# Mutating a minibinder against ComFB

An arginine stands among valine, isoleucine and leucine side chains on a helix of the competence protein ComFB from Geotoga petraea, a positive charge in greasy surroundings. This protein, or possibly one domain of it, is the target for a 93-residue minibinder.

Target sequence: MLVNIMEKIVDEIYEDILETHEINFCDCPKCREDVKAIVLNEITPKYVSTDKGLAISKAEMMEVQLRIDILDKIVKAIIKVGKSL

Starting binder: SLSQKEKEGMLEMRLNRLEAAKTQDEVITTVAAIRYLVRLVGGISRKVLEKAAERIRKVLEKMFPGYVVTVEVVRDKNGQLVIRVEIVPASHQ

The two are predicted to dock like this:
């Protein structure tokens, strides 16, 4: 099955941010979709179609600097969505 | 396998960036990055995190006038020391 691994990574980091409750912005289903759309449109997708390709891509995405870069985009998107309400 | 020196250096670099930030959005983004880093690497001592929390609080109070700012070192569900941050408009009393 063809999967964009970046969707999975964004979902993981976004959930981590929500669990902390440190940012007081709207997190309803619509706002969550808007945040994901903004972030995914700003990053290069990475498609994989095999279990081996998925495991390799996940290992590459565990790098601390890469995750911090994605988190930066997510937080900026959360702020943007919250200001437009 | 990050050493304590490496963890503290990564934290210090981001605290310096926080103190140099010029906009509220940069402050929020940098605070989020610091909190994520602390969770991601783990094992930073309470003493180091308390000093970081004080530096974060000072920046937030300066950049968000009219807000109530809380910055604390607490243990999460896994017993790991993390930094909790809340910024609430004073008018929501």
């Amino acid at each position: 099955m063809l999967v964009n691994i970046m969707e999975k990574i964004v979902d993981e980091i976004y959930e981590d941010i929500l669990e902390t409750h440190e940012i007081n912005f709207c997190d309803c289903p619509k706002c969550r979709e808007d945040v994901k759309a903004i972030v995914l449109n700003e990053i290069t997708p990475k498609y994989v179609s095999t279990d081996k390709g998925l495991a390799i891509s996940k290992a590459e995405m565990m790098e601390v600097q890469l995750r911090i870069d994605i988190l930066d985009k997510i937080v900026k998107a959360i702020i943007k969505v919250g200001k437009s309400l | 396998s990050l050493s304590q020196k490496e963890k503290e250096g990564m934290l210090e670099m981001r605290l310096n960036r926080l103190e140099a930030a010029k906009t509220q959005d940069e402050v929020i983004t940098t605070v989020a990055a610091i909190r994520y880093l602390v969770r991601l690497v783990g094992g930073i001592s309470r003493k180091v995190l308390e000093k970081a929390a004080e530096r974060i609080r000072k920046v937030l109070e300066k950049m968000f006038p009219g807000y109530v700012v809380t910055v604390e070192v607490v243990r999460d569900k896994n017993g790991q020391l993390v930094i909790r941050v809340e910024i609430v408009p004073a008018s929501h009393q």

Every structure here, and every verdict on whether binding rises, falls or holds, comes from calculation rather than experiment. Each trial mutates the incumbent, the best binder so far, and is compared with it. The first incumbent is the starting design, which has no reliable placement on the target.

## Trial 1: I28→V + A33→L

With I28→V + A33→L, predicted binding is reduced. The mutations trim one hydrophobic side chain and enlarge another on the binder's second helix. Neither design docks convincingly, so contacts cannot explain the loss.

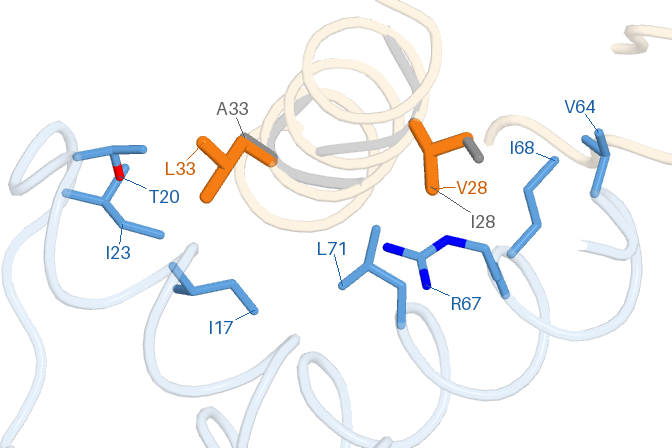
I28→V + A33→L near target I68 and L71, with the old binder laid onto the new pose; old side chains are gray, new ones orange and target residues blue. In every panel, a dashed line is a polar contact in that particular model; the text follows the consensus of the predictions, so the two can differ.

## Trial 2: D25→Y + Y36→F

D25→Y + Y36→F gives a poorer predicted binder. On the same helix, an acid becomes aromatic and a tyrosine loses its hydroxyl. The added hydrophobicity brings no settled binding mode.

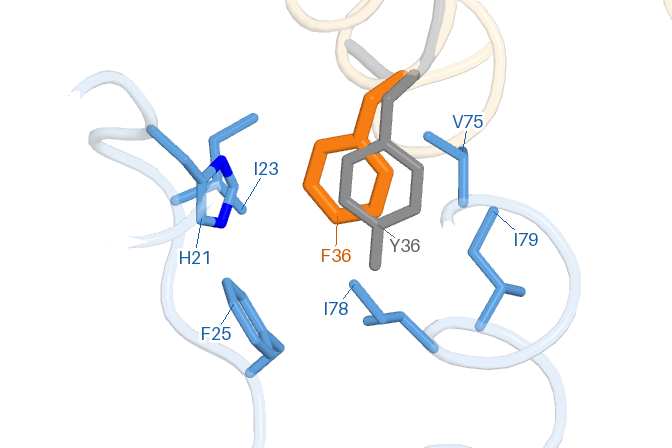
Y36→F near target I23, V75 and I79, with the old binder laid onto the new pose.

## Trial 3: Y36→T + L40→G

The calculation disfavors Y36→T + L40→G. Two large side chains a turn apart shrink, and glycine generally destabilizes helices, but without a trustworthy complex the cause stays open.

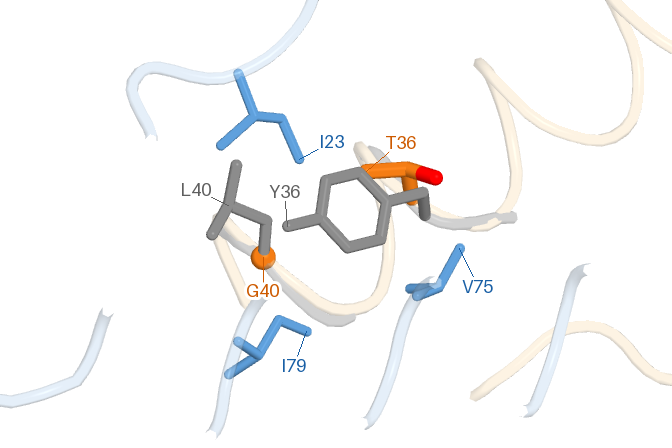
Y36→T + L40→G near target I23, V75 and I79, with the old binder superposed on the new pose.

## Trial 4: R14→K + I28→V + R35→E + Y36→K

Computed binding goes down with R14→K + I28→V + R35→E + Y36→K. The first two are conservative, while the others reverse a charge and replace a ring with a cation on the binder's second helix. Docking remains uncertain.

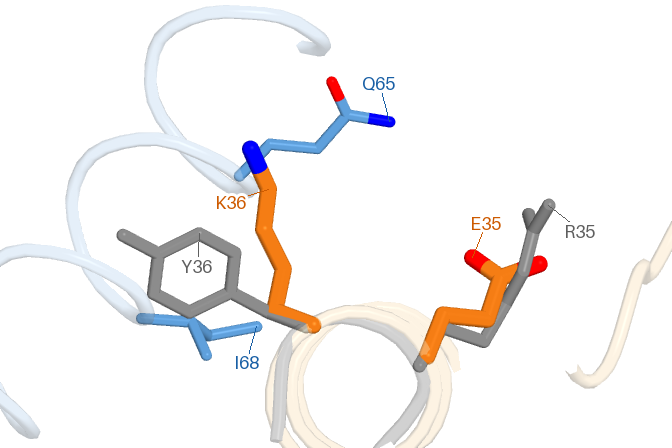
R35→E + Y36→K near target Q65 and I68, with the old binder laid onto the new pose.

## Trial 5: Y36→F

On its own, Y36→F is predicted to be deleterious. This isolates the hydroxyl: the starting binder fares better with it, though no dependable structure shows why.

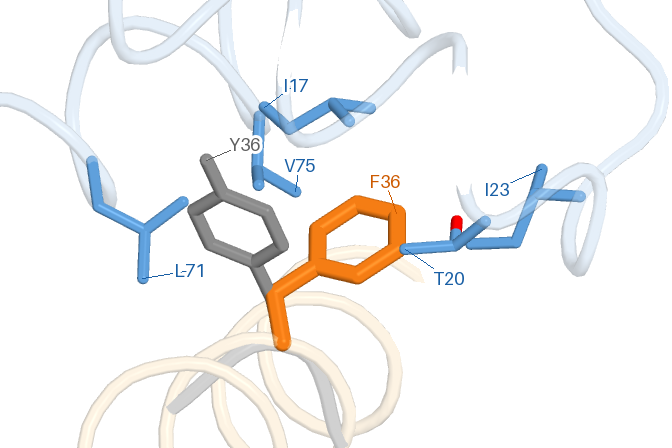
Y36→F near target I17, L71 and V75, with the old binder superposed on the new pose.

## Trial 6: D25→N + R35→K + Y36→K + R39→N

D25→N + R35→K + Y36→K + R39→N lowers predicted binding. Along the binder's second helix, two charged residues become neutral amides and the tyrosine again becomes lysine. There is still no credible interface to interpret.

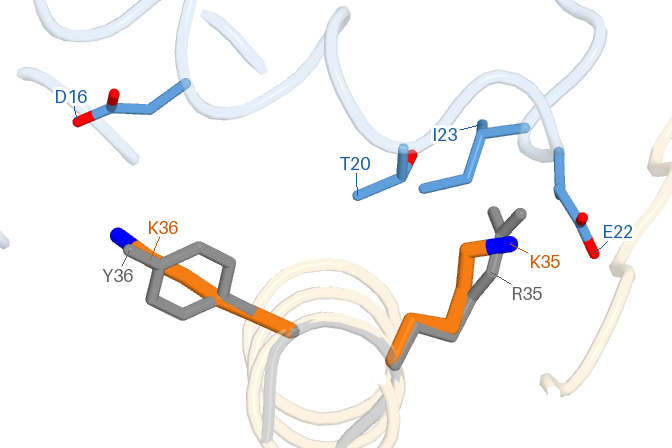
R35→K + Y36→K near target D16, T20 and E22, with the old binder laid onto the new pose.

## Trial 7: R14→Q + D25→G + A33→E + Y36→I

The variant R14→Q + D25→G + A33→E + Y36→I is a poorer predicted binder. It removes two charges, introduces an acid and swaps the ring for a branched side chain. Its placement is too doubtful to blame any one mutation.

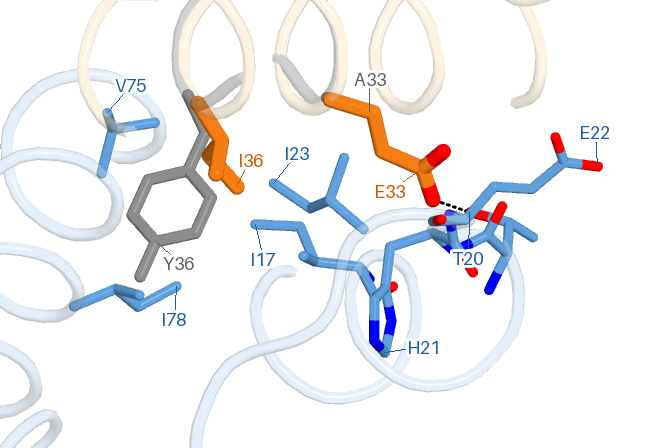
A33→E + Y36→I near target E22, I23 and V75, with the old binder superposed on the new pose.

## Trial 8: Y36→F + V85→Q

Y36→F + V85→Q is disfavored by the calculation. A polar residue in the binder's second strand does not rescue the phenylalanine, and the complex stays ill defined. The starting design remains the incumbent.

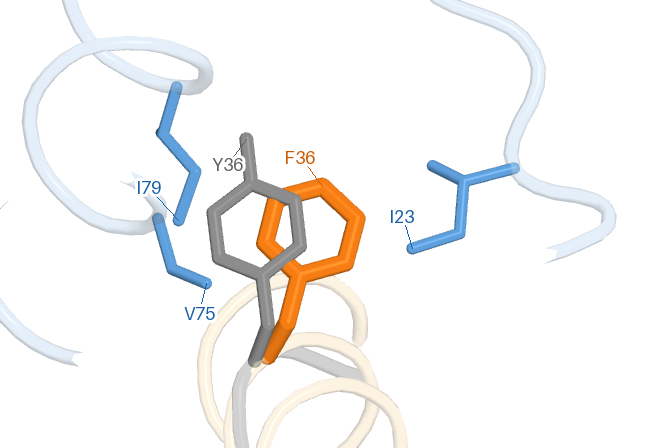
Y36→F near target I23, V75 and I79, with the old binder laid onto the new pose.

## Trial 9: T29→V + A33→I + V48→T + E61→R

With T29→V + A33→I + V48→T + E61→R, predicted binding is greatly improved, and all four mutations are carried forward. A defined interface now appears. On the binder's second helix, V29 rests against target V75 and K76, while I33, a turn along, meets target I68, L71 and D72. Binder T48 and R61, on the third helix, make no persistent contact.

Valine replaces threonine's hydroxyl with a methyl, and isoleucine reaches farther than alanine, both plausibly suiting this largely nonpolar stripe. No variant separates the four, however, and leucine at binder position 33 brought no gain alongside I28→V.

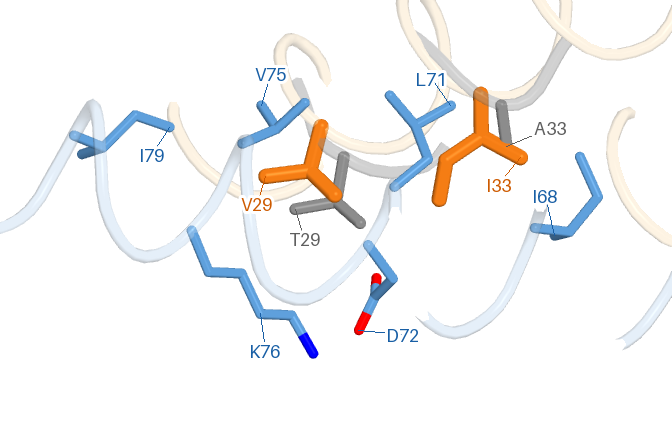
T29→V + A33→I beside target I68, L71, D72, V75 and K76.

## Trial 10: K51→E

K51→E is predicted to be beneficial and joins the incumbent. Neither lysine nor glutamate at this third-helix position holds a contact with the target. Elsewhere, binder Y36 begins to pack against target R67, the arginine of that greasy helix. The charge reversal presumably acts indirectly, by a route the contacts do not reveal.

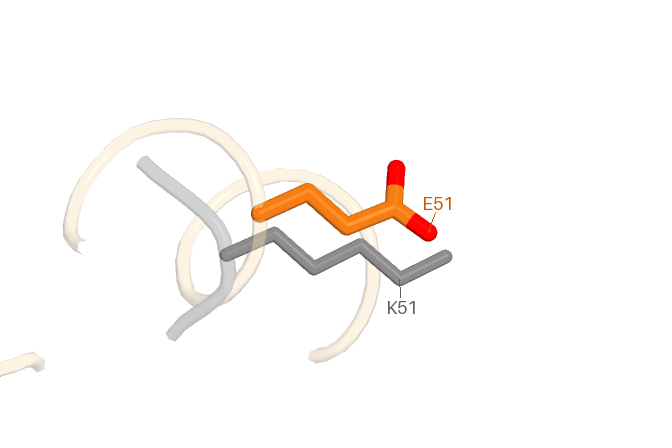
K51→E, with no target residue near enough to draw.

## Trial 11: S1→D + L37→F + R39→D + L40→A

Computed binding drops sharply with S1→D + L37→F + R39→D + L40→A, and the binder loses its defined placement. In the incumbent, the backbone of binder S1 hydrogen-bonds to target E60, and binder L37 leans on target I68. Binder R39 forms a salt bridge with target D16 and touches target T20, while binder L40 covers target V64 and R67.

The new aspartates would probably face acidic partners, phenylalanine may crowd its neighbors, and alanine offers less surface to bury. Any of these could contribute.

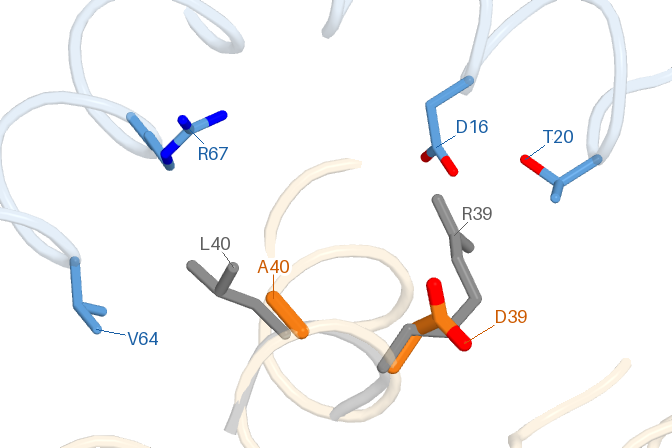
R39→D + L40→A near target D16, T20, V64 and R67, with the variant laid onto the earlier design's pose.

## Trial 12: Q24→R

Q24→R makes a much poorer predicted binder. This second-helix position has no lasting target contact before or after, yet binder Y36 loses its packing against target R67. That contact arrived with the gain from K51→E and may matter, but it does not obviously account for so large a loss.

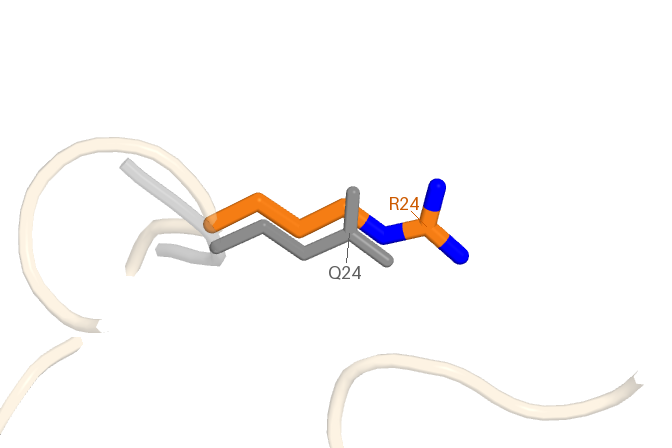
Q24→R, with no target residue within drawing range.

## Trial 13: A32→F + L40→M

The calculation strongly disfavors A32→F + L40→M. On the binder's second helix, F32 keeps alanine's contact with target V75 and also reaches target I23, while M40 touches target V64 and R67 as leucine did. Meanwhile, the salt bridge from binder R39 to target D16 disappears. The bulky ring may shift the helix, though the methionine could also be responsible. Touching more of the target does not guarantee better predicted binding.

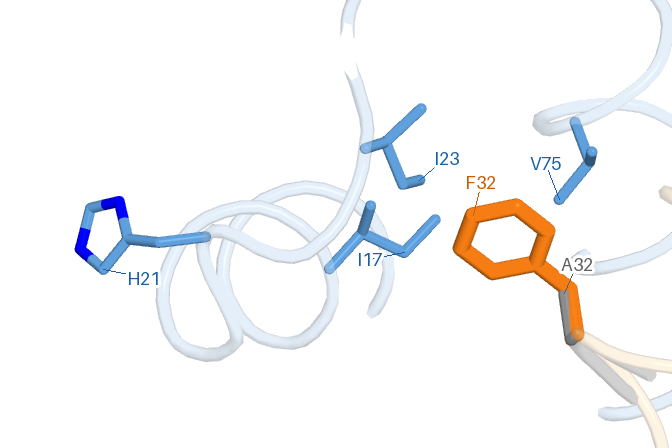
A32→F beside target I17, H21, I23 and V75.

## Trial 14: R14→N + M63→A

Predicted binding is improved by R14→N + M63→A, and both are kept. On the binder's first helix, R14 only grazed target I68, and N14 makes no persistent contact. Position 63, on the third helix, is away from the target either way.

The gains lie elsewhere: binder R17 forms a salt bridge with target D72, and binder D25 packs against target I79. The shorter side chains may let the binder settle differently, but their contributions cannot be separated.

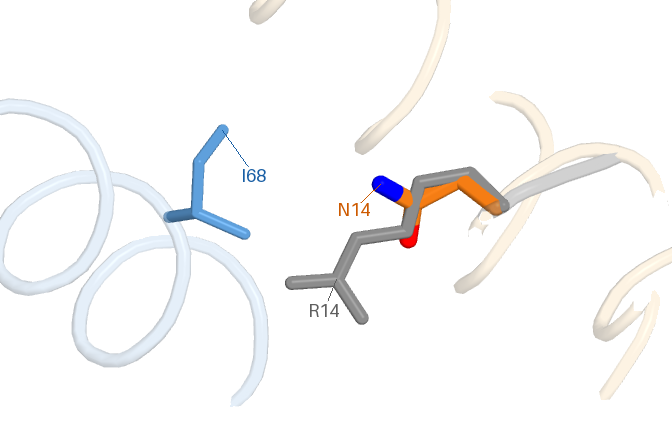
R14→N near target I68.

## Trial 15: M10→P

M10→P is predicted to be severely deleterious. Methionine on the binder's first helix lay against target V64, and proline gives up that contact. Proline also lacks the backbone NH that helical hydrogen bonding needs, so the helix itself probably suffers. A new hydrogen bond from binder Y36 to target R67 does not compensate.

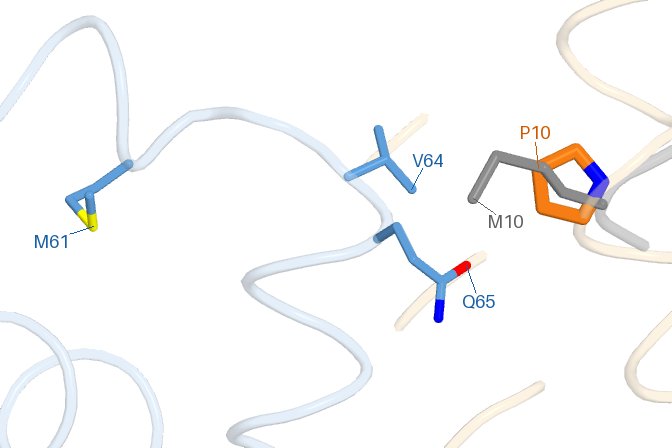
M10→P near target M61, V64 and Q65.

## Trial 16: E6→D + D25→E + I33→V + Y36→H

With E6→D + D25→E + I33→V + Y36→H, computed binding goes down steeply. Binder position 6 stays out of the interface, and E25 preserves aspartate's packing on target I79 and salt bridge to target K83. Binder V33 still meets target L71 and D72 but no longer reaches target I68.

Binder Y36 had spanned target I13, D16, R67, I68 and L71. Histidine retains only D16 and L71, adding a hydrogen bond to target E22. The likeliest reading is that these smaller residues leave the hydrophobic center poorly covered, though neither mutation is tested alone.

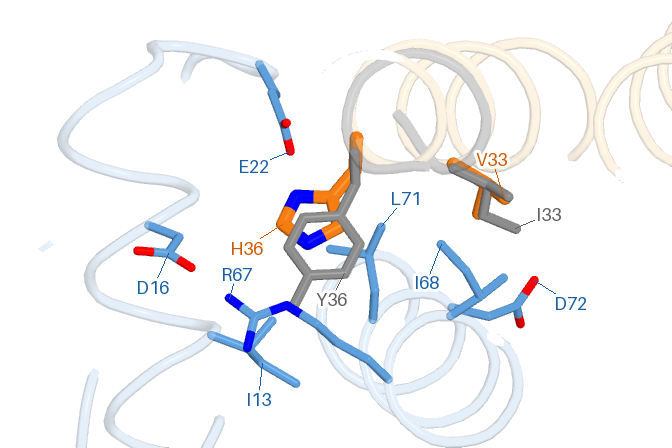
I33→V + Y36→H among target I13, D16, E22, R67, I68, L71 and D72.

## Trial 17: L2→G + I28→V + L37→I + V41→T

L2→G + I28→V + L37→I + V41→T greatly reduces predicted binding. Binder V28 and I37 keep their predecessors' contacts with target I79 and I68, respectively. Glycine in the binder's opening loop abandons target M61, however, and the more polar T41 lets go of target V64. Binder Y36 also loses target I13, and binder L40 loses target R67. Individually modest losses of packing may add up here.

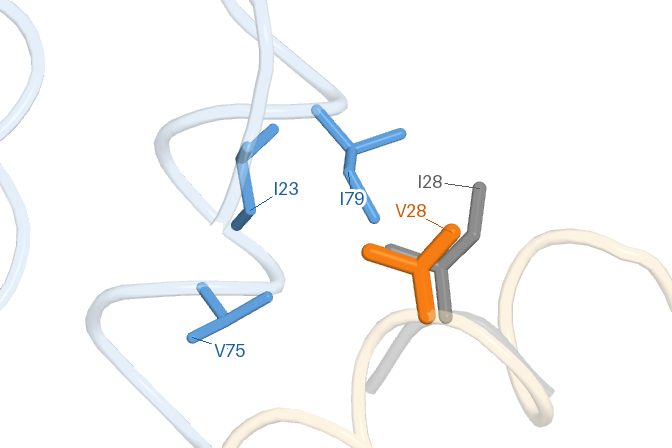
I28→V near target I23, V75 and I79.

## What the predictions favor

The best design is the incumbent from trial 14, carrying R14→N + T29→V + A33→I + V48→T + K51→E + E61→R + M63→A. It is a far better predicted binder than the start, and its interface is modelled with confidence.

Final binder: SLSQKEKEGMLEMNLNRLEAAKTQDEVIVTVAIIRYLVRLVGGISRKTLEEAAERIRKVLRKAFPGYVVTVEVVRDKNGQLVIRVEIVPASHQ

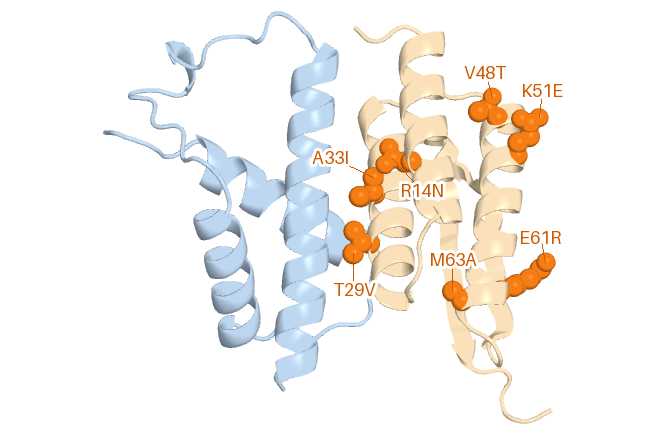
The final complex, with the target pale blue, the binder pale orange and side chains that differ from the start as orange spheres.

The predictions favor a binder helix laid along the target's hydrophobic stripe of V64, I68, L71, V75 and I79. Binder I28, V29, I33, L37, L40 and V41 supply aliphatic packing, with a small A32 among them and M10 and L2 extending the coverage to target V64 and M61. Tyrosine suits binder position 36, reaching from target I13 and D16 across to R67, I68 and L71. Every variant replacing it fares worse, although only phenylalanine is tested alone, before any interface is defined.

Around this core, the modelled complex pairs opposite charges: binder R39 with target D16 and E22, binder R17 with target D72, binder D25 with target K83, and binder K77 with target E19. Binder R17 also lies near the like charge of target K76.

The calculations argue against proline at binder position 10 and arginine at 24. Less certainly, since these come in combinations, they discourage a bulky ring at 32, an acid at 39, and smaller or more polar residues in the hydrophobic core. Positions without target contacts still deserve attention, as K51→E and Q24→R move predicted binding in opposite directions from outside the interface.